The target is a phosphotyrosine protein phosphatase I domain-containing protein from Acidobacteriota.

Target sequence: MTRSERPFVPPSAAKLRVLFICIGNSCRSPMAESIGRRDAADLFESSSAGLSPLGVVQKLTLATLKTNGYPTDGLSSKAILNNDWATADLVINISGYSRERTFPRDEWHKIEDWNVEDPYGSDPAVYQAGLRPYTRSEQDSAIACV

Starting minibinder: MPPSDYSLFELRFLIRVLARVEAVAERRGRRDAERARRARRRLREEFAPFAEYTGDDDAAAIFQ

Modelled complex:
């Protein structure tokens, strides 16, 4: 009995793959992955990993995502694997460390360094500010509904 | 009432990621480059009302 196994869709038939990297893979990069999965799944595939993974996605991160309607299934805190490098078309480095000091030179061409404040250890308001919808229409809607 | 809004962070994030995805797709001759460009243009139009809200945020840099 033969079983066909295809662990993933070939790159030419699939969307480009974007890998988000922070330090712990517990706050910033899981949030980025989740936003990409909900709002841009038709445009690119999202994944995330950490330079020094904590092994767990923070409970506050998960709660904030759920409250704002973002998917949390499949999010995990994990290290960057060789396959992650082989399959990533674009790497977004939100760790706060430069690519030149952190990653091998032959990977730099696909890595972009971003400044994103790390809400780890912060109160819930800081987490919510990172994902909180600016709802000009909500405030305007409350006024307009009068 | 269902929200159909993005936070400034989400808009900034999506616009910036899509710009890079578009660039990669163009370099590889992929047809989805145009889809990424169109999506980014749509998001920039939603972000335009916040162009005057600059403080110290990265919103203006994303529009570069």
């Amino acid at each position: 009995m033969t079983r066909s196994e295809r662990p993933f869709v070939p790159p030419s038939a699939a969307k480009l793959r974007v890998l988000f990297i922070c330090i712990g893979n517990s706050c910033r990069s899981p949030m980025a992955e989740s936003i990409g999965r909900r709002d841009a799944a038709d445009l690119f595939e999202s994944s995330s990993a950490g330079l020094s993974p904590l092994g767990v996605v923070q409970k506050l991160t998960l709660a904030t995502l759920k409250t704002n309607g973002y998917p949390t299934d499949g999010l995990s805190s994990k290290a960057i694997l060789n396959n992650d490098w082989a399959t990533a078309d674009l790497v977004i480095n939100i760790s706060g460390y430069s690519r030149e000091r952190t990653f091998p030179r032959d990977e730099w061409h696909k890595i972009e360094d971003w400044n994103v404040e790390d809400p780890y250890g912060s109160d819930p308001a800081v987490y919510q500010a990172g994902l909180r919808p600016y709802t000009r229409s909500e405030q305007d809607s409350a006024i307009a509904c009068v | 009432m269902p929200p159909s809004d993005y936070s400034l962070f989400e808009l900034r994030f999506l616009i910036r990621v899509l710009a890079r995805v578009e660039a990669v797709a163009e370099r590889r001759g992929r047809r989805d480059a145009e889809r990424a460009r169109r999506a980014r243009r749509r998001l920039r139009e939603e972000f335009a009302p916040f162009a005057e809200y600059t403080g110290d945020d990265d919103a203006a840099a994303i529009f570069q």

All structures and binding effects here are computed, and only experiments could confirm them.

Trial 1. Binder S7 hydrogen-bonds to the backbone of target R132 and rests against P133, while binder D58 has no stable contact. What does S7E + D58G do to the starting design?

Prediction: The effect is neutral, so the start remains the running best. Neither new residue engages the target. The binder shifts and its E10 gains a salt bridge with target R38, perhaps offsetting the lost hydrogen bond.

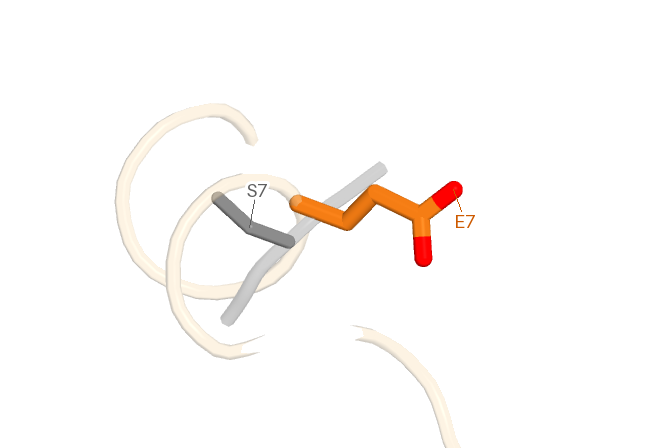
S7E, with the old binder laid onto the new pose and no target residue near enough to draw; close-ups show old side chains gray, new ones orange and target residues blue. Here and below, any dashes link polar atoms that lie close in one sampled model; the text goes by what most predictions agree on, which may be fewer bonds.

Trial 2. Next to S7, binder L8 grazes target Y134. What about S7Y + L8K?

Prediction: Little changes, and the running best stands. Neither replacement holds a contact, and binder E10 again pairs with target R38. The serine's hydrogen bond appears dispensable here.

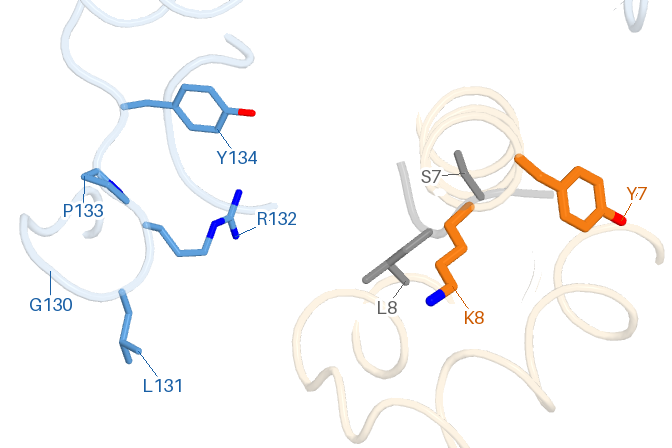
S7Y + L8K beside target G130 through Y134.

Trial 3. In the binder's first helix, V17 sits against target F20, F44 and W114, and L18 against L43 and F44. Binder A39, in the second helix, also meets L43. How does S7A + V17I + L18F + A39R fare?

Prediction: It is about as likely to bind, by the model, and is not kept. Binder I17 adds target I92, F18 adds A40, and R39 bonds to target D42 and the D39 backbone. Losses, including S7's hydrogen bond and binder R20's contact with target L90, may cancel these gains.

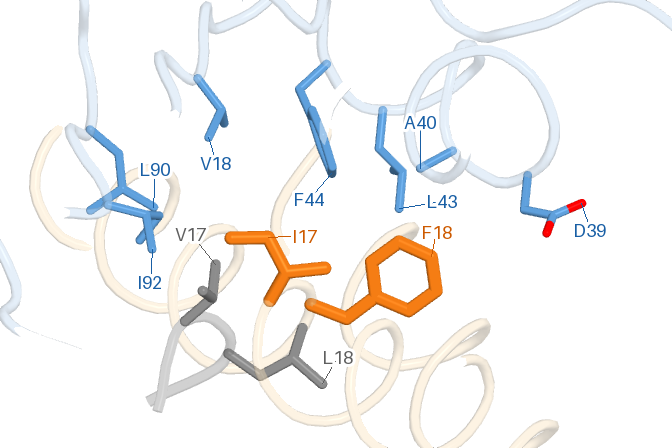
V17I + L18F among target V18, A40, L43, F44, L90 and I92.

Trial 4. Binder V21 lies against target F44, and S7 against R132 and P133. What follows from S7Q + V21M?

Prediction: The effect is strongly negative, with no reliable placement of the binder. Other replacements of S7 are tolerated, so suspicion falls on methionine, which may be too long for the space beside target F44.

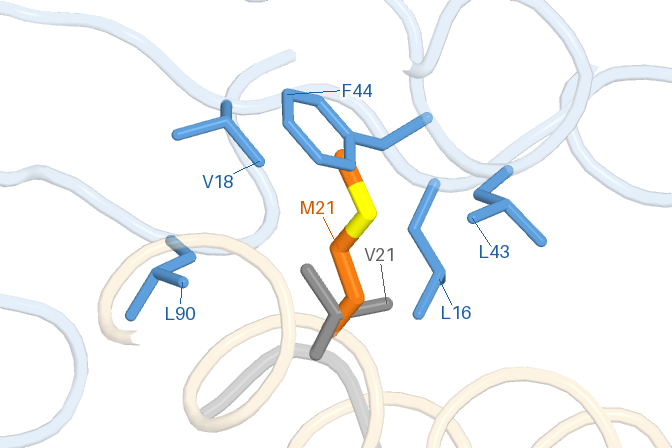
V21M laid onto the earlier pose, near target L16, V18, L43, F44 and L90.

Trial 5. Binder L14 contacts target I35 and D39, binder R35 brushes D42 and L43, and binder F50 leans on Y134. What happens with S7A + L14R + R35E + F50W?

Prediction: The variant is far less likely to bind, by the model, and yields no trustworthy complex. Binder R14 might bring charge against nonpolar target I35, and E35 could repel target D42, but neither is tested alone.

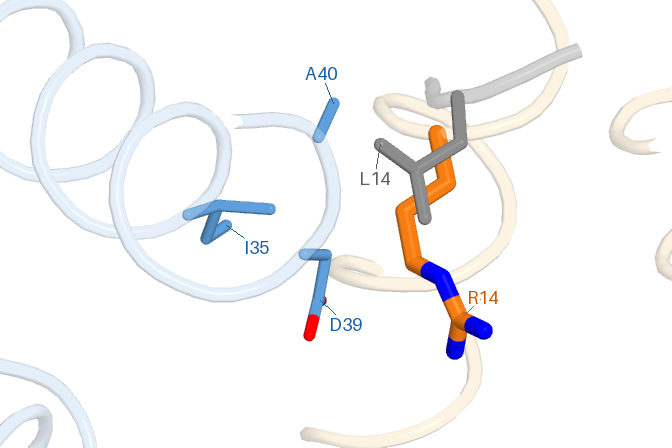
L14R beside target I35, D39 and A40.

Trial 6. Binder R20 touches target L90 and forms a salt bridge with E112, while binder L18 covers L43 and F44. What comes of S7D + L18E + R20E + R35F?

Prediction: The result is sharply negative, and the binder finds no convincing position. Plausibly, binder E20 repels its former partner and E18 puts an acid on a hydrophobic patch.

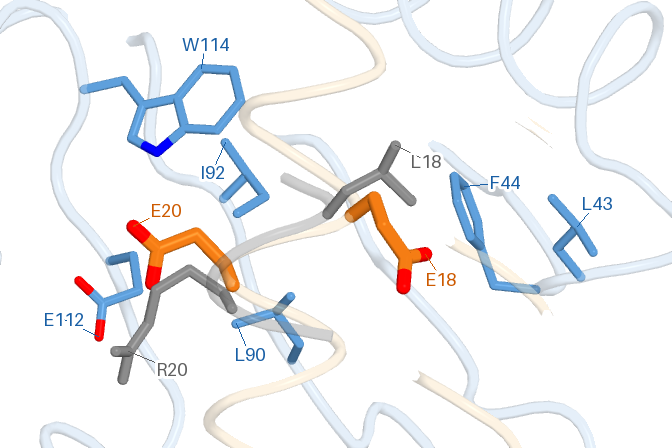
R20E + L18E near target L43, F44, L90, E112 and W114.

Trial 7. Binder D5 has no lasting contact, V17 and V21 share target F44, and F50 meets target Y134. What does D5R + V17M + V21I + F50K bring?

Prediction: There is no clear change, so the start stays. Binder M17 adds target V18 and I92, and I21 adds L16, while R5 and K50 engage nothing. This hydrophobic patch seems to accept somewhat larger side chains without rewarding them.

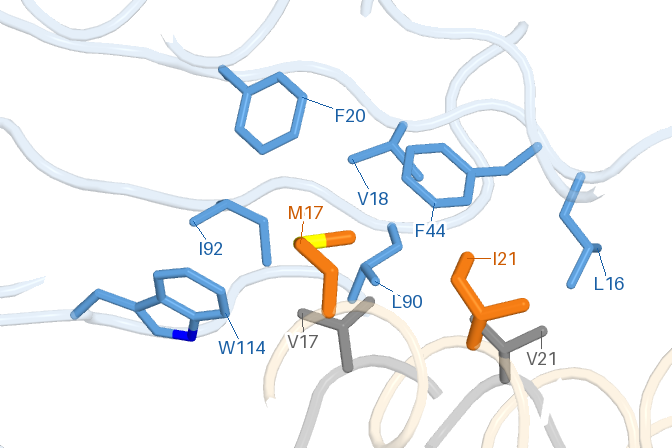
V17M + V21I against target L16, V18, F20, F44, I92 and W114.

Trial 8. Binder F9 rests on target G130 and L131, and binder F50 on Y134. What is the effect of F9A + F50N?

Prediction: It is positive, and this becomes the running best. Neither new residue keeps a steady contact, but the binder repositions, bringing its I62 onto target I35 and its F63 onto target R28 and M31. Removing the two rings may allow a better overall fit, though their shares cannot be separated.

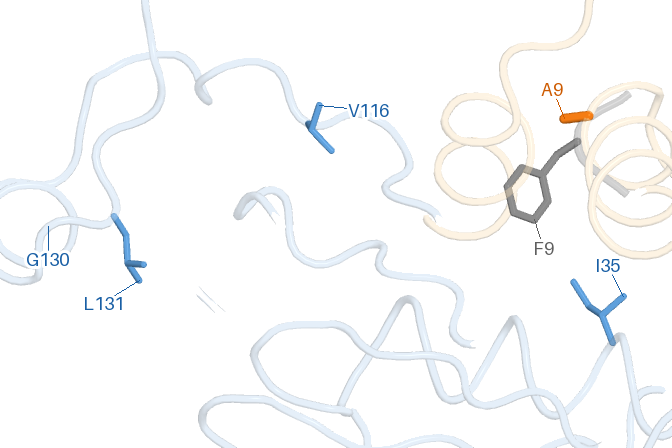
F9A near target I35, V116, G130 and L131.

Trial 9. Binder Y6 now hydrogen-bonds to target D39, binder V24 touches L16, L18 covers L43 and F44, and A39 skims L43. How does Y6L + L18F + V24I + A39R compare?

Prediction: It is much less likely to bind, by the model. Binder F18 and R39 repeat their contacts from trial 3 and I24 adds target L90, but L6 only grazes target Y70. The binder's tail also leaves target I35 and M31. Losing the tyrosine's hydrogen bond is one possible cause.

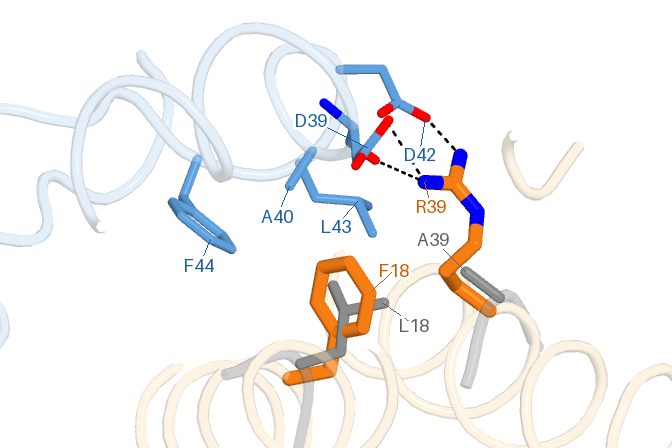
L18F + A39R beside target D39, A40, D42, L43 and F44.

Trial 10. Binder R30, in the loop between helices, bonds to the backbone of target A14 and touches L16. Binder V17 lies against target F20, F44 and W114. What about V17I + R30E?

Prediction: The effect is negative. Binder I17 again reaches target I92, but E30 loses both contacts. Since V17I was tolerated in trial 3, the likelier cause is glutamate, which cannot donate arginine's hydrogen bond.

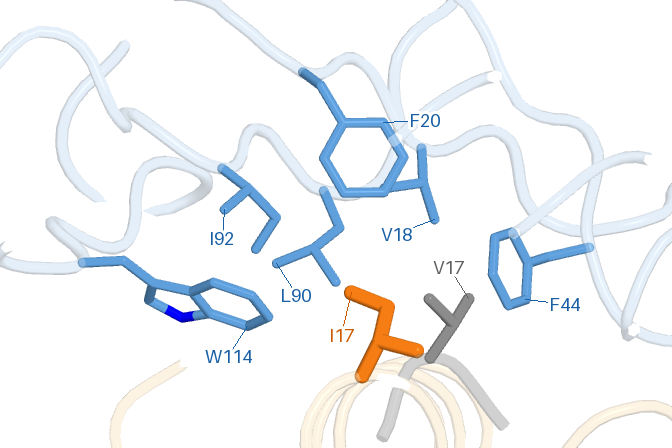
V17I among target V18, F20, F44, L90, I92 and W114.

Trial 11. Binder M1 brushes target D39 and L43, binder R35 rests on L43, T54 has no stable contact, and D56 grazes target N115. What does M1R + R35L + T54V + D56L do?

Prediction: This design is more likely to bind, by the model, and all four substitutions carry forward into the running best. Binder L35 nestles against target A14, K15, L16 and L43, and binder R38 gains a bond to the target D42 backbone. V54 and L56 make no steady contact, and R1 sits near the like charge of target R38. Leucine's fit is the most apparent explanation, though it is not isolated.

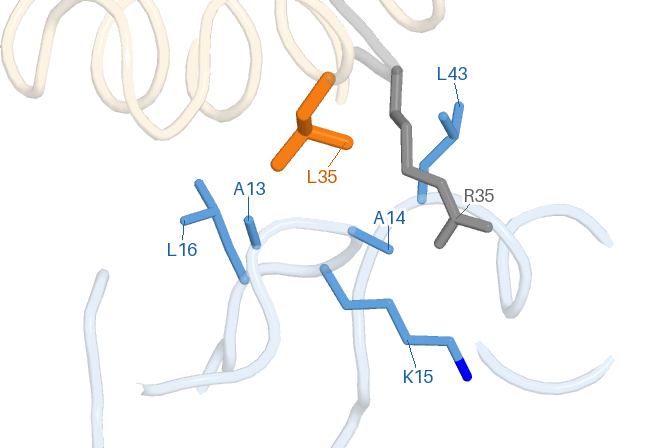
R35L, with the old binder laid onto the new pose, by target A13, A14, K15, L16 and L43.

Trial 12. Binder A9 skims target A129 and G130, R16 lies on target W114, L35 sits between target A14, K15, L16 and L43, and A39 skims L43. What results from A9F + R16L + L35F + A39L?

Prediction: A large negative effect. Binder F9 meets target I35, L16 keeps W114, and L39 contacts L43, but F35 only grazes L43. Binder Y6 and R38 lose their hydrogen bonds to target D39 and D42. The added bulk may unseat the binder.

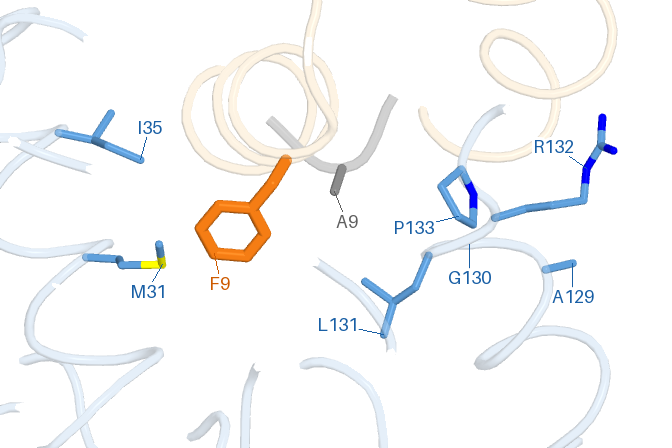
A9F near target M31, I35, A129, G130 and L131.

Trial 13. Binder Y6 hydrogen-bonds to target D39, and S7 to the R132 backbone. How does Y6L + S7T fare?

Prediction: It is less likely to bind, by the model. Both bonds disappear, leaving only glancing contacts, and binder L35 slips off target K15 and L16. With Y6L in two setbacks, the tyrosine probably helps position the binder.

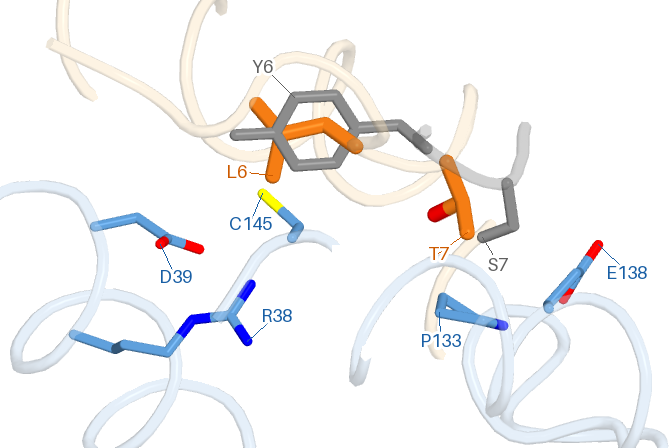
Y6L + S7T, with the old binder laid onto the new pose, near target R38, D39 and P133.

Trial 14. Binder A36 has no lasting contact, and A39 just reaches target L43. What happens with A36V + A39G?

Prediction: The effect is negative. Both new residues only brush target L43, while binder L35 loses target K15 and L16, and binder R38 its bond to D42. Valine and glycine favor helices less than alanine does, so they may disturb the second helix.

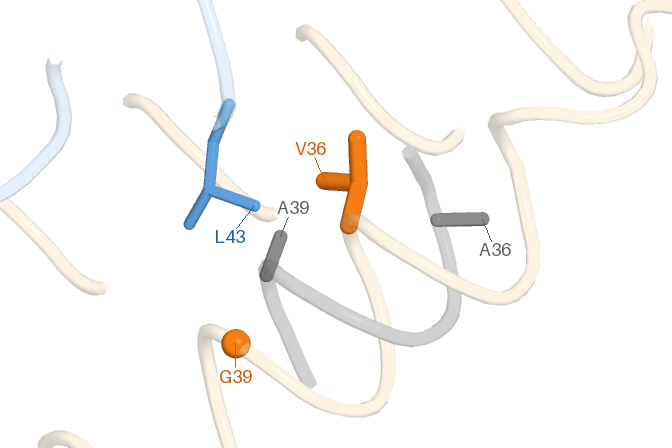
A39G + A36V, with the old binder laid onto the new pose, beside target L43.

Trial 15. Binder L14 contacts target I35 and D39, and L18 covers L43 and F44. Binder R28 touches target L16 and pairs with D89, while binder R38 bonds to the A14 and D42 backbones. What does L14H + L18R + R28F + R38S give?

Prediction: Binding is far less likely, by the model, and no dependable complex emerges. Making two interface leucines polar while removing two bonding arginines probably strips away too much.

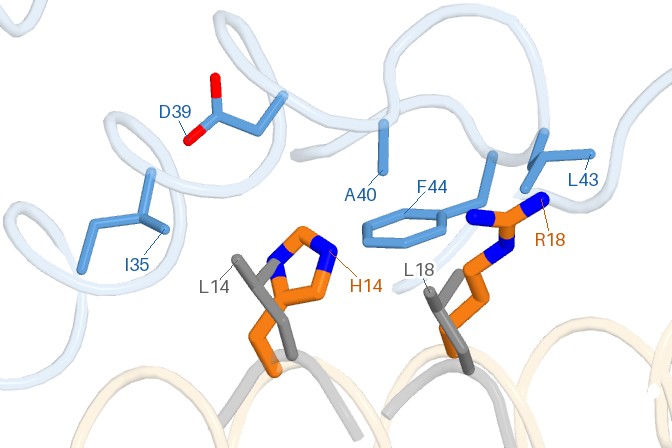
L14H + L18R laid onto the earlier pose, near target I35, D39, A40, L43 and F44.

Trial 16. Binder F13 fits among target F20, A32, I35 and W114. Binder R16 also meets W114, R28 pairs with target D89, and A39 skims L43. What about F13T + R16N + R28Y + A39D?

Prediction: The effect is heavily negative, leaving the binder's placement uncertain. Threonine presumably cannot fill the ring's space, and tyrosine cannot form the salt bridge, though no single cause is established.

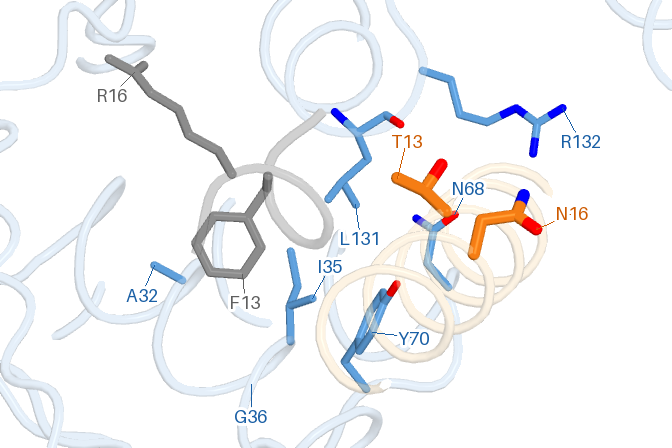
F13T + R16N laid onto the earlier pose, near target A32, I35, G36, Y70 and L131.

The best design overall comes from trial 11 and carries M1R + F9A + R35L + F50N + T54V + D56L. It is much more likely to bind than the start, by the model, and its interface is confidently predicted.

Final sequence: RPPSDYSLAELRFLIRVLARVEAVAERRGRRDAELARRARRRLREEFAPNAEYVGLDDAAAIFQ

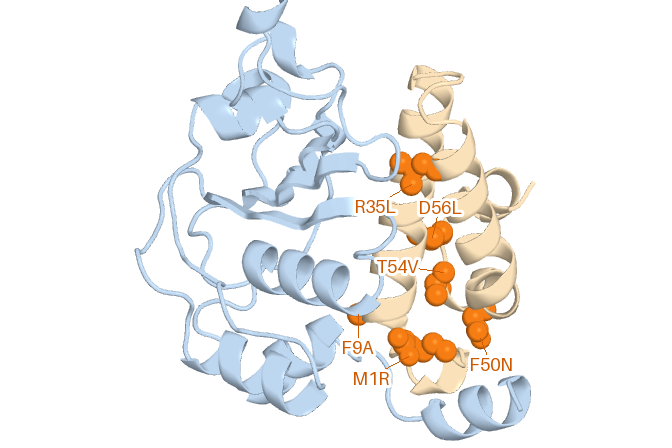
The final complex, with the target pale blue, the binder pale orange and side chains that differ from the start as orange spheres.

What does this target want from a binder? The predictions favor a hydrophobic helix face, with binder F13, L14, V17, L18, V21 and V24 covering target L16, F20, I35, L43, F44 and W114. They favor leucine at binder position 35, against target A14 through L16, and no aromatic ring at 9 or 50.

Around that core, they favor polar partners: binder Y6 for target D39, E10 for Y70, R20 for E112, R28 for D89, and R38 and R42 near target D42.

They disfavor polar or charged residues at binder positions 13, 14 and 18, acids at 20 and 30, and possibly methionine at 21 or phenylalanine at 35. Extra contacts alone bring no dependable gain. Because every trial combines substitutions, each preference remains an inference.